Mutating a minibinder against a phytanoyl-CoA dioxygenase family protein

The target is a phytanoyl-CoA dioxygenase family protein from Paenibacillaceae.

Target sequence: MSGGSKLTSPEEINRTLYPHGEVYETELSVSDIQEEQVRFYRQQGYLAVKEVLASSDIDSALEAIMEHIFAEPSAVKVQFVRPKSELADDEERELAVRKLYEFVDVEDRLRAIAYHPQVLAVVERLLGGKAKLVQDIALLKPPKGGGEKPWHQDMAYGALCYDQPVVGVWLALDEAGIDNGCMQIIPRSHMNGGIPHYAERDWQLCDTVVPVERNVAVPLAPGSALFFHGLLMHGTAYNFSLKRRRALQFHYAPESAVKISAKEYKRMFTSELTGADC

Starting binder sequence: MKFSEISAEVLKESKPKFPEVLLKYYSEHEDEFDDEIEKVFDELISNWENMTNEEIIELVEKID

Predicted starting complex, target first:
Amino acid sequence: MSGGSKLTSPEEINRTLYPHGEVYETELSVSDIQEEQVRFYRQQGYLAVKEVLASSDIDSALEAIMEHIFAEPSAVKVQFVRPKSELADDEERELAVRKLYEFVDVEDRLRAIAYHPQVLAVVERLLGGKAKLVQDIALLKPPKGGGEKPWHQDMAYGALCYDQPVVGVWLALDEAGIDNGCMQIIPRSHMNGGIPHYAERDWQLCDTVVPVERNVAVPLAPGSALFFHGLLMHGTAYNFSLKRRRALQFHYAPESAVKISAKEYKRMFTSELTGADC
Amino acid sequence: MKFSEISAEVLKESKPKFPEVLLKYYSEHEDEFDDEIEKVFDELISNWENMTNEEIIELVEKID
């Protein structure tokens, strides 16, 4: 495989772009977060924390997510990968969900997690001050082929592109492992600023730019969370396993942060100076 | 072809292609824009992923 050829199958993508040579085992609890851990986050771009949510929080969140997937009509926004009219039953409907989003104003069970004291306590330590919620998503990666989220930086999505870095929080609701699409990250990759994104399989980094040999997989038990810098390179592989992988993802910005202009965005996340293609 | 028509075709094919087409159009024409059109680009860049295709086209038509 050369840098000029596109990968053609999900299996080839997983094998080539998501090697699992290094695995980060989550050991810290919320009470372990001190200045040393904040410095680790600044330097490495991430911090993994166990037992952020209690089992009752997890159960409540999963109940809400599944109710809204099957509701007709749903009170929350649900994005499917295929039109709902093509989905024969509940199993096909679940398998076709890409995300739920913009739900905190209408779904109290999920709002409670976005404003969970343990989540906010860590976020505000990492940001060094008060935070505001700027995005709320539930991410599903169903069994038997749940799709890749290619390598990207979250701030390359303009809703998250603020004049100060955001913190992403990825909360596992199911056991998230290498086999079912846990987060994979490139430590320290947030230090290089915004990197051009392209429309390949998604709005993503060019595959050949990502130093995948430095990949670290971050498996998480239900209720554990990965906190990560908005410019950290990350992705999730295809889920070929028989296991669901459901997660919540929230983003927080410093209270004073404001969105940047289209002109500034173009400078950060396109190849305007070089004209390069992926 | 009007940019709104190009956008509609791209959105039908693949929504992630829209920011690519939008940014290319912006780069080719940015010296021609007044402040009101610049605000339309700011909104599209910021919000395209969370807008319906119809909302995107309504906004793009202001650029035409």

All structures and binding outcomes here come from computation, and none has been measured.

P16K is predicted to impair binding severely relative to the starting design, which serves as the template until a mutant beats it. In the binder's second helix, P16 rests against target D202. Lysine keeps that contact and adds a hydrogen bond to the backbone of target R201, but binder W48 loses touch with target Y157. A flexible side chain may hold this part of the binder less precisely than the rigid proline ring does.

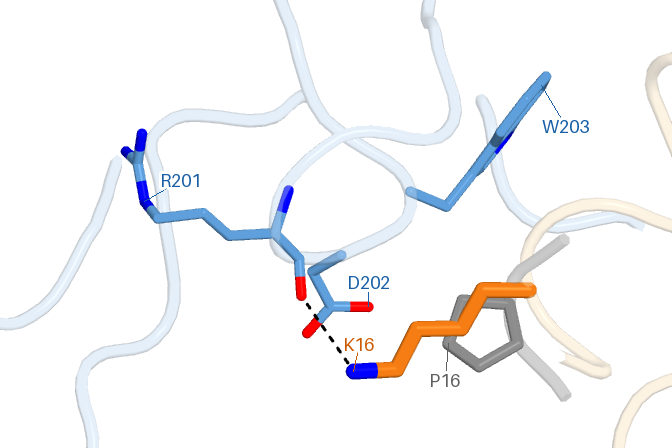
P16K beside target R201, D202 and W203, with the old side chain in gray, the new one in orange and target residues in blue. Each close-up shows one of several predicted models, with close polar atoms joined by dashes; the description keeps to bonds found in a majority of the models.

With E20K, predicted affinity decreases sharply. E20, also in helix 2, lies against target A199, and lysine stays there while forming a salt bridge with target D277. Elsewhere, binder L23 parts from target K266 and binder D42 from target S261. The new charge pair seems to come at the expense of the fit further along the interface.

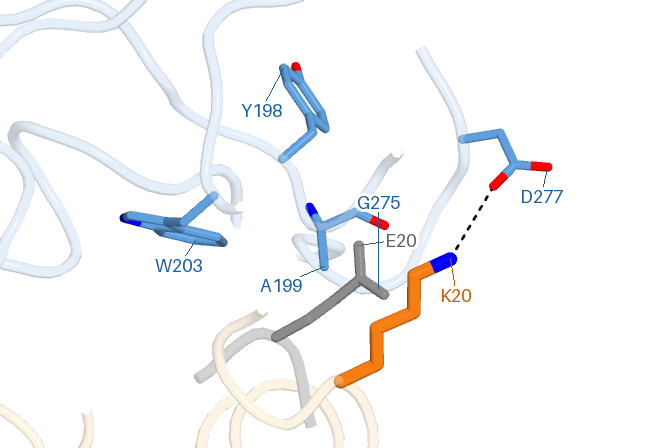
E20K with target Y198, A199, W203, G275 and D277.

D42A is computed to be strongly unfavorable. From helix 3, the aspartate touches target S261 and hydrogen-bonds to the backbone of target A262, an arrangement that suits a carboxylate near the start of a helix. Alanine makes no lasting contact with the target. The backbone of binder N50 gains a hydrogen bond to target Y101, which apparently does not make up the difference.

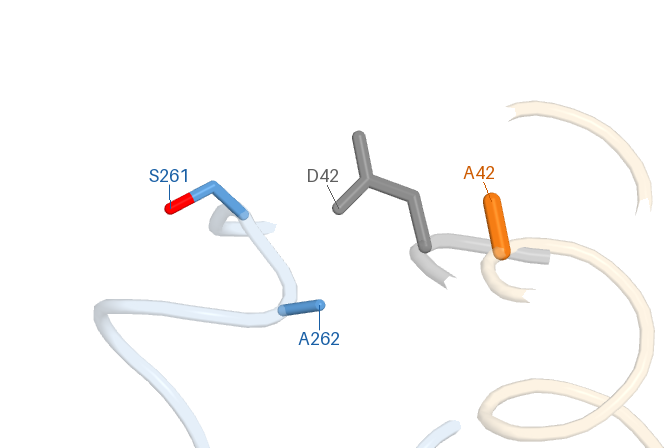
D42A with target S261 and A262.

The I45M mutant is a poorer predicted binder than the template. Isoleucine and methionine both sit against target A262 and Y265 from helix 3, so the contacts do not explain the drop. One possibility is that a compact, branched side chain fits this spot better than a long, flexible one.

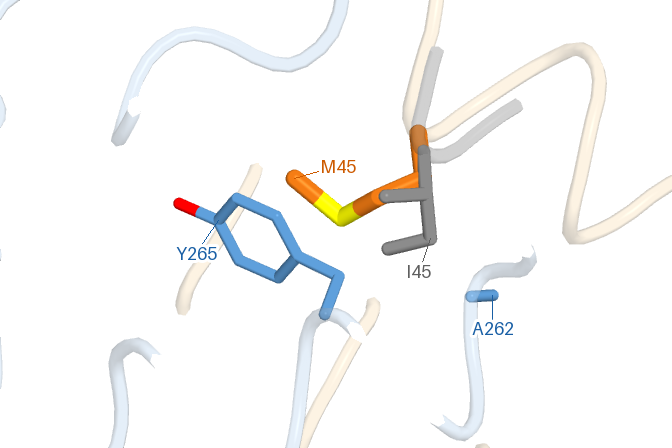
I45M with target A262 and Y265.

E20S is expected to hurt binding. Where glutamate rests on target A199, serine only grazes A199 and W203. It probably offers too little side chain to cover this fairly nonpolar patch of the target.

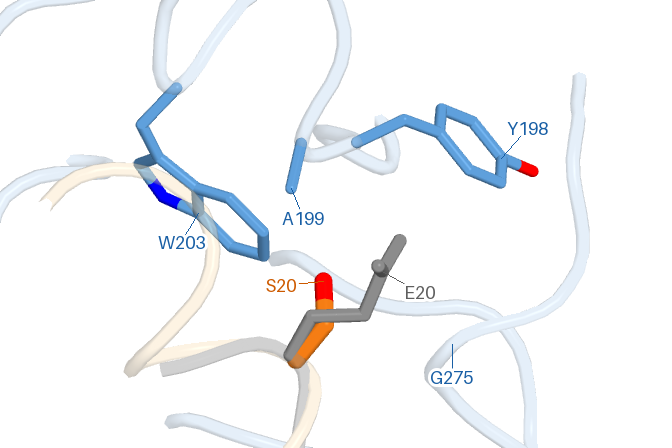
E20S with target Y198, A199, W203 and G275.

For E20D, the computed result is a large decrease in affinity. The template's glutamate contacts target A199, but the mutant cannot be placed reliably on the target, so its contacts cannot be read. Aspartate has the same charge and is one methylene shorter, which suggests that negative charge alone is not what this position needs.

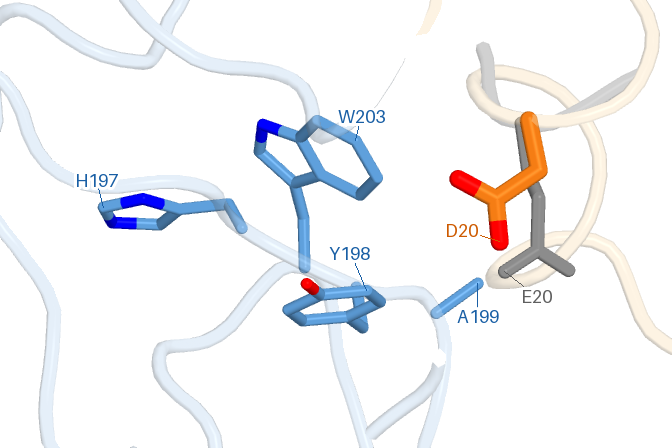
E20D with target H197, Y198, A199 and W203.

D42M makes a much poorer predicted binder. Methionine touches target S261 and A262 but gives up the aspartate's hydrogen bond to the A262 backbone. Binder Y26 also loses target K263, while the backbone of binder N50 again bonds to target Y101. On this template, nonpolar contact looks like a poor exchange for what aspartate provides.

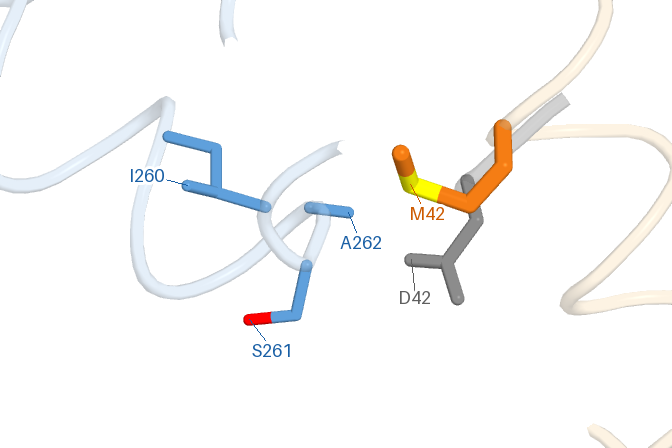
D42M with target I260, S261 and A262.

E49W is predicted to impair binding. In helix 3, E49 forms a salt bridge with target K99 and leans on target Y157. Tryptophan lies against both and bonds to K99 through its own backbone, but it has no charge to pair with the lysine. The lost salt bridge is the likeliest cause, although the bulk of the ring could also matter.

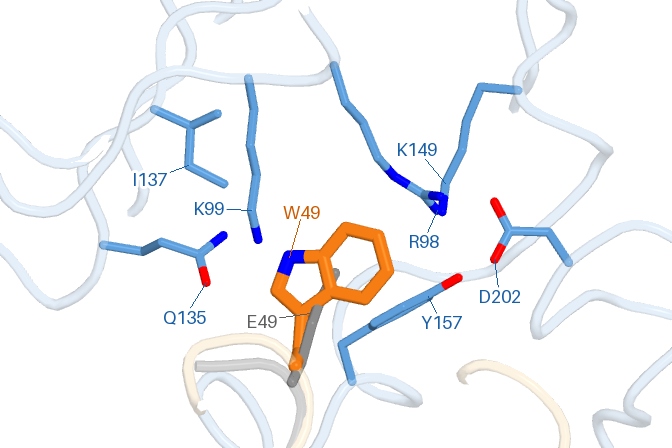
E49W with target R98, K99, Q135, I137, K149, Y157 and D202.

Predicted affinity decreases steeply with S27D. The serine in helix 2 only brushes target K266. Aspartate forms a salt bridge with target R267 but also comes close to the like charge of target E272, and the whole binder sits differently on the target. The new salt bridge thus belongs to another binding arrangement, and the result cannot be assigned to any single contact.

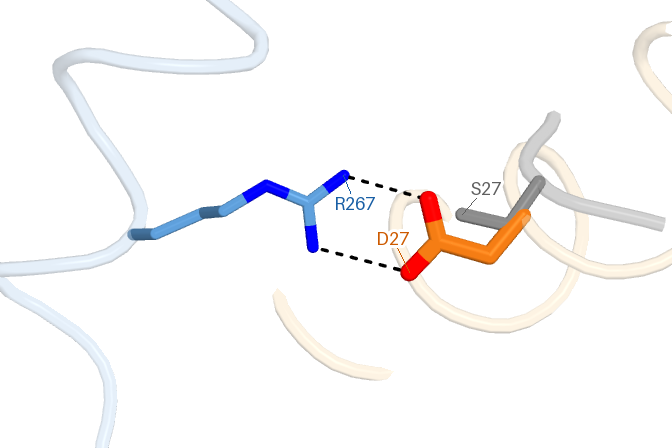
S27D with target R267, showing the old binder superimposed on the new pose.

D42Q is expected to hurt binding badly. Glutamine still touches target A262, but the S261 contact and the hydrogen bond to the A262 backbone are gone. Although an amide can hydrogen-bond, this longer, neutral side chain does not reproduce the aspartate's interaction in the model.

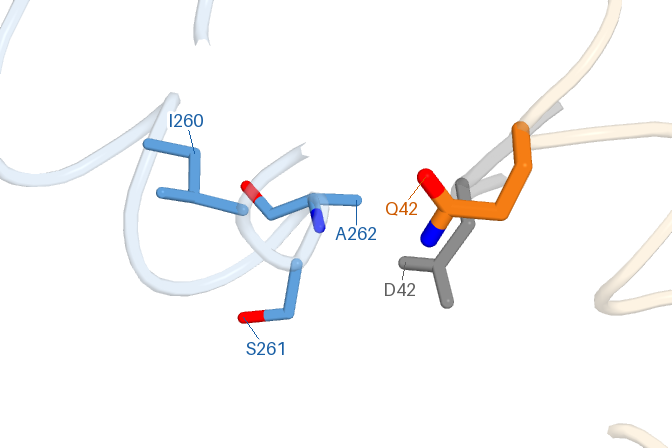
D42Q with target I260, S261 and A262.

With L23M, predicted affinity increases. The leucine in helix 2 contacts target W203, Y265, K266 and T270. Methionine keeps Y265, K266 and T270 but leaves W203, and binder S46 gains a hydrogen bond to the backbone of target G158. The unbranched chain may fit more easily against the target helix and let the binder settle a little differently. This mutant becomes the template.

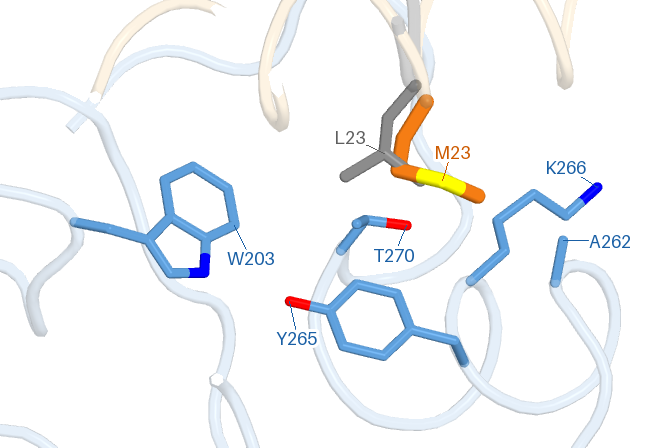
L23M with target W203, A262, Y265, K266 and T270.

P19M, added to L23M, is computed to be favorable. Proline at this helix 2 position touches only target W203, whereas methionine reaches target Y265 as well. Methionine sits well against aromatic rings, so spanning the two plausibly explains the gain. Other contacts shift too: binder P16 picks up target A199, and binder Y26 bonds to the backbone of target K263. Meanwhile binder E20 loses target W203, binder D42 loses target S261, and the bond from binder S46 to target G158 disappears. The double mutant is now the template.

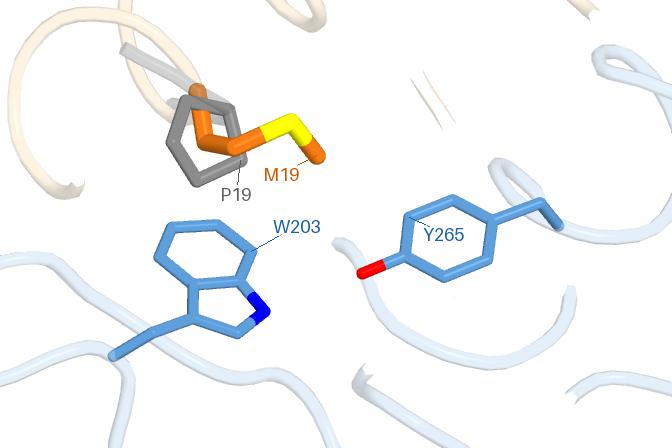
P19M with target W203 and Y265.

E20Y leaves predicted affinity about where it is. Tyrosine trades the glutamate's contact with target A199 for glancing ones with target Y198, A199, W203 and A276. This broad, light coverage may be worth about as much as the original contact, and it suggests that the charge is dispensable on this template. E20 stays.

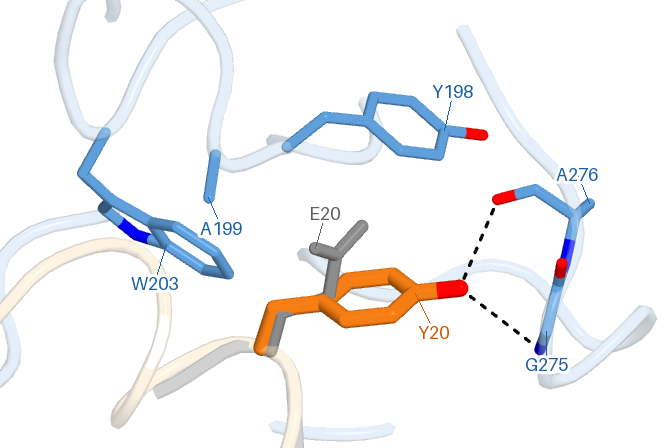
E20Y with target Y198, A199, W203, G275 and A276.

E30L is computed to be roughly neutral. In the template, this helix 2 glutamate forms salt bridges with target K263 and K266, and leucine lies against the same lysines instead. Exposed salt bridges often contribute little, and the hydrocarbon stems of lysines can accept a nonpolar partner, so the exchange may be about even. The mutation is not kept.

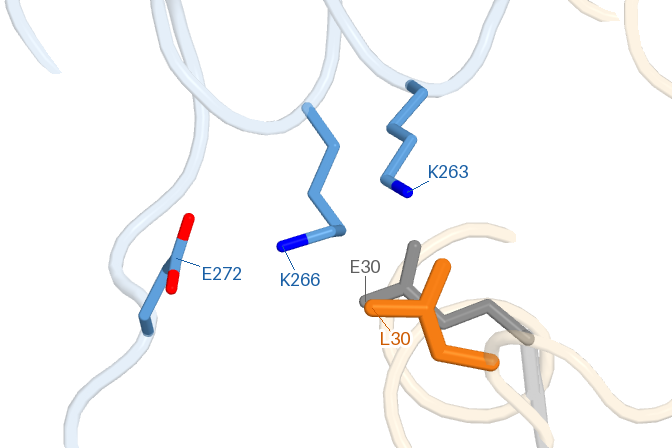
E30L with target K263, K266 and E272.

D42K is expected neither to help nor to hurt appreciably. Lysine drops the hydrogen bond to the backbone of target A262 and rests against target K259. That bond therefore cannot be essential in every context. The new contact may compensate, or the two methionines may make the binder less reliant on position 42. Alanine, methionine and glutamine were tried on the starting design, so side chain and template effects cannot be separated. The template keeps D42.

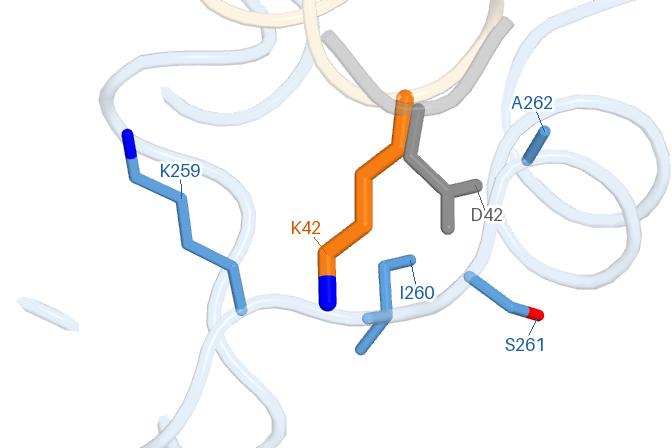
D42K with target K259, I260, S261 and A262.

Predicted binding is essentially unchanged by I45V. Valine preserves the isoleucine's contacts with target A262 and Y265. Binder D42 regains target S261 and binder S46 bonds to target K259, while target K263 loses both its backbone hydrogen bond with binder Y26 and its salt bridge with binder E30. Taken with I45M on the earlier template, this fits a preference for a compact, branched side chain. I45 is retained.

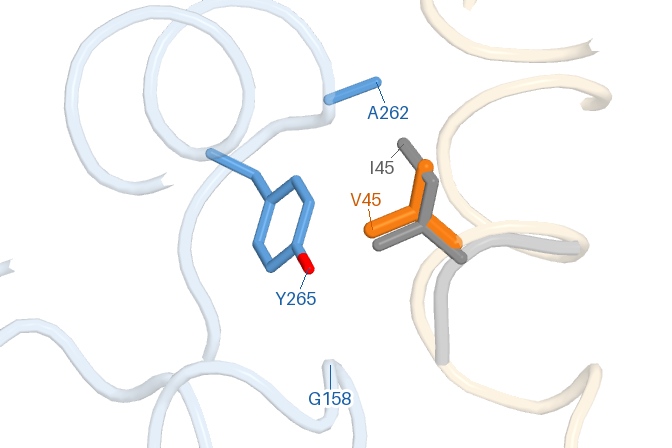
I45V with target G158, A262 and Y265.

The N50H mutant is about as good a predicted binder as the template. In helix 3, N50 hydrogen-bonds to target K99 and touches target Y101. Histidine does both and also lies against K99, so it seems to fill the same polar role with no clear benefit. It is not carried forward.

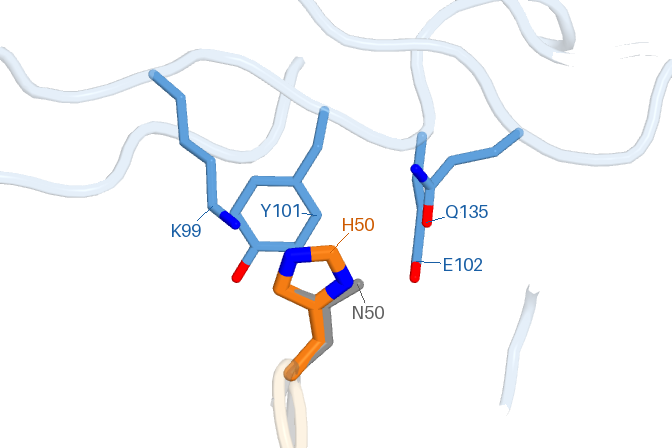
N50H with target K99, Y101, E102 and Q135.

The best design overall carries L23M and P19M. It is a much better predicted binder than the starting design, and its interface is modelled with confidence.

Final binder sequence: MKFSEISAEVLKESKPKFMEVLMKYYSEHEDEFDDEIEKVFDELISNWENMTNEEIIELVEKID

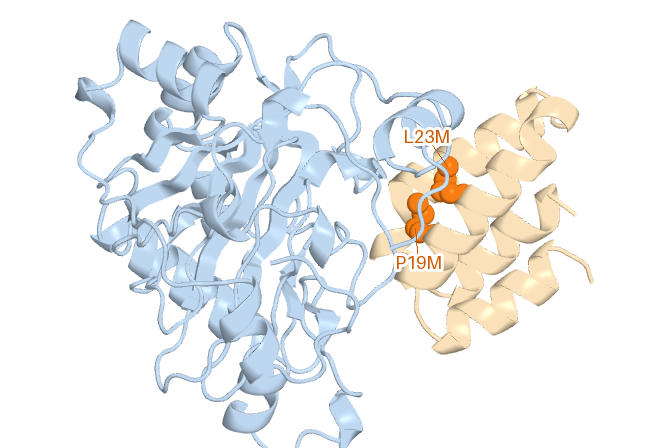
The final complex, with the target in pale blue, the binder in pale orange and the side chains that differ from the start as orange spheres.

For this target, the predictions favor a nonpolar center on binder helices 2 and 3. Methionine is preferred at binder position 19, spanning target W203 and Y265, and at 23, against target Y265, K266 and T270. Position 45 does best with a compact, branched residue, isoleucine or valine, facing target A262 and Y265. Binder W48 contacts target Y157 and W203, binder Y26 lies along target A262, K263 and K266, binder K17 touches target A199, and binder S46 pairs backbone to backbone with target A159. These last positions were never mutated, so their preferences are untested.

Around that center, the predictions favor keeping binder P16 against target A199, D202 and W203, and an acid at 49 to pair with target K99. Aspartate at 42, bonded to the backbone of target A262, is the safest choice, although lysine is tolerated once both methionines are present. That template also accepts glutamate or tyrosine at 20, glutamate or leucine at 30, and asparagine or histidine at 50.

The substitutions to avoid, all computed on the starting design, are lysine at 16, lysine, serine or aspartate at 20, aspartate at 27, alanine, methionine or glutamine at 42, methionine at 45, and tryptophan at 49. Several of these create a new salt bridge or hydrogen bond and still lower predicted affinity, so an added polar contact is worth judging by what happens to the rest of the interface.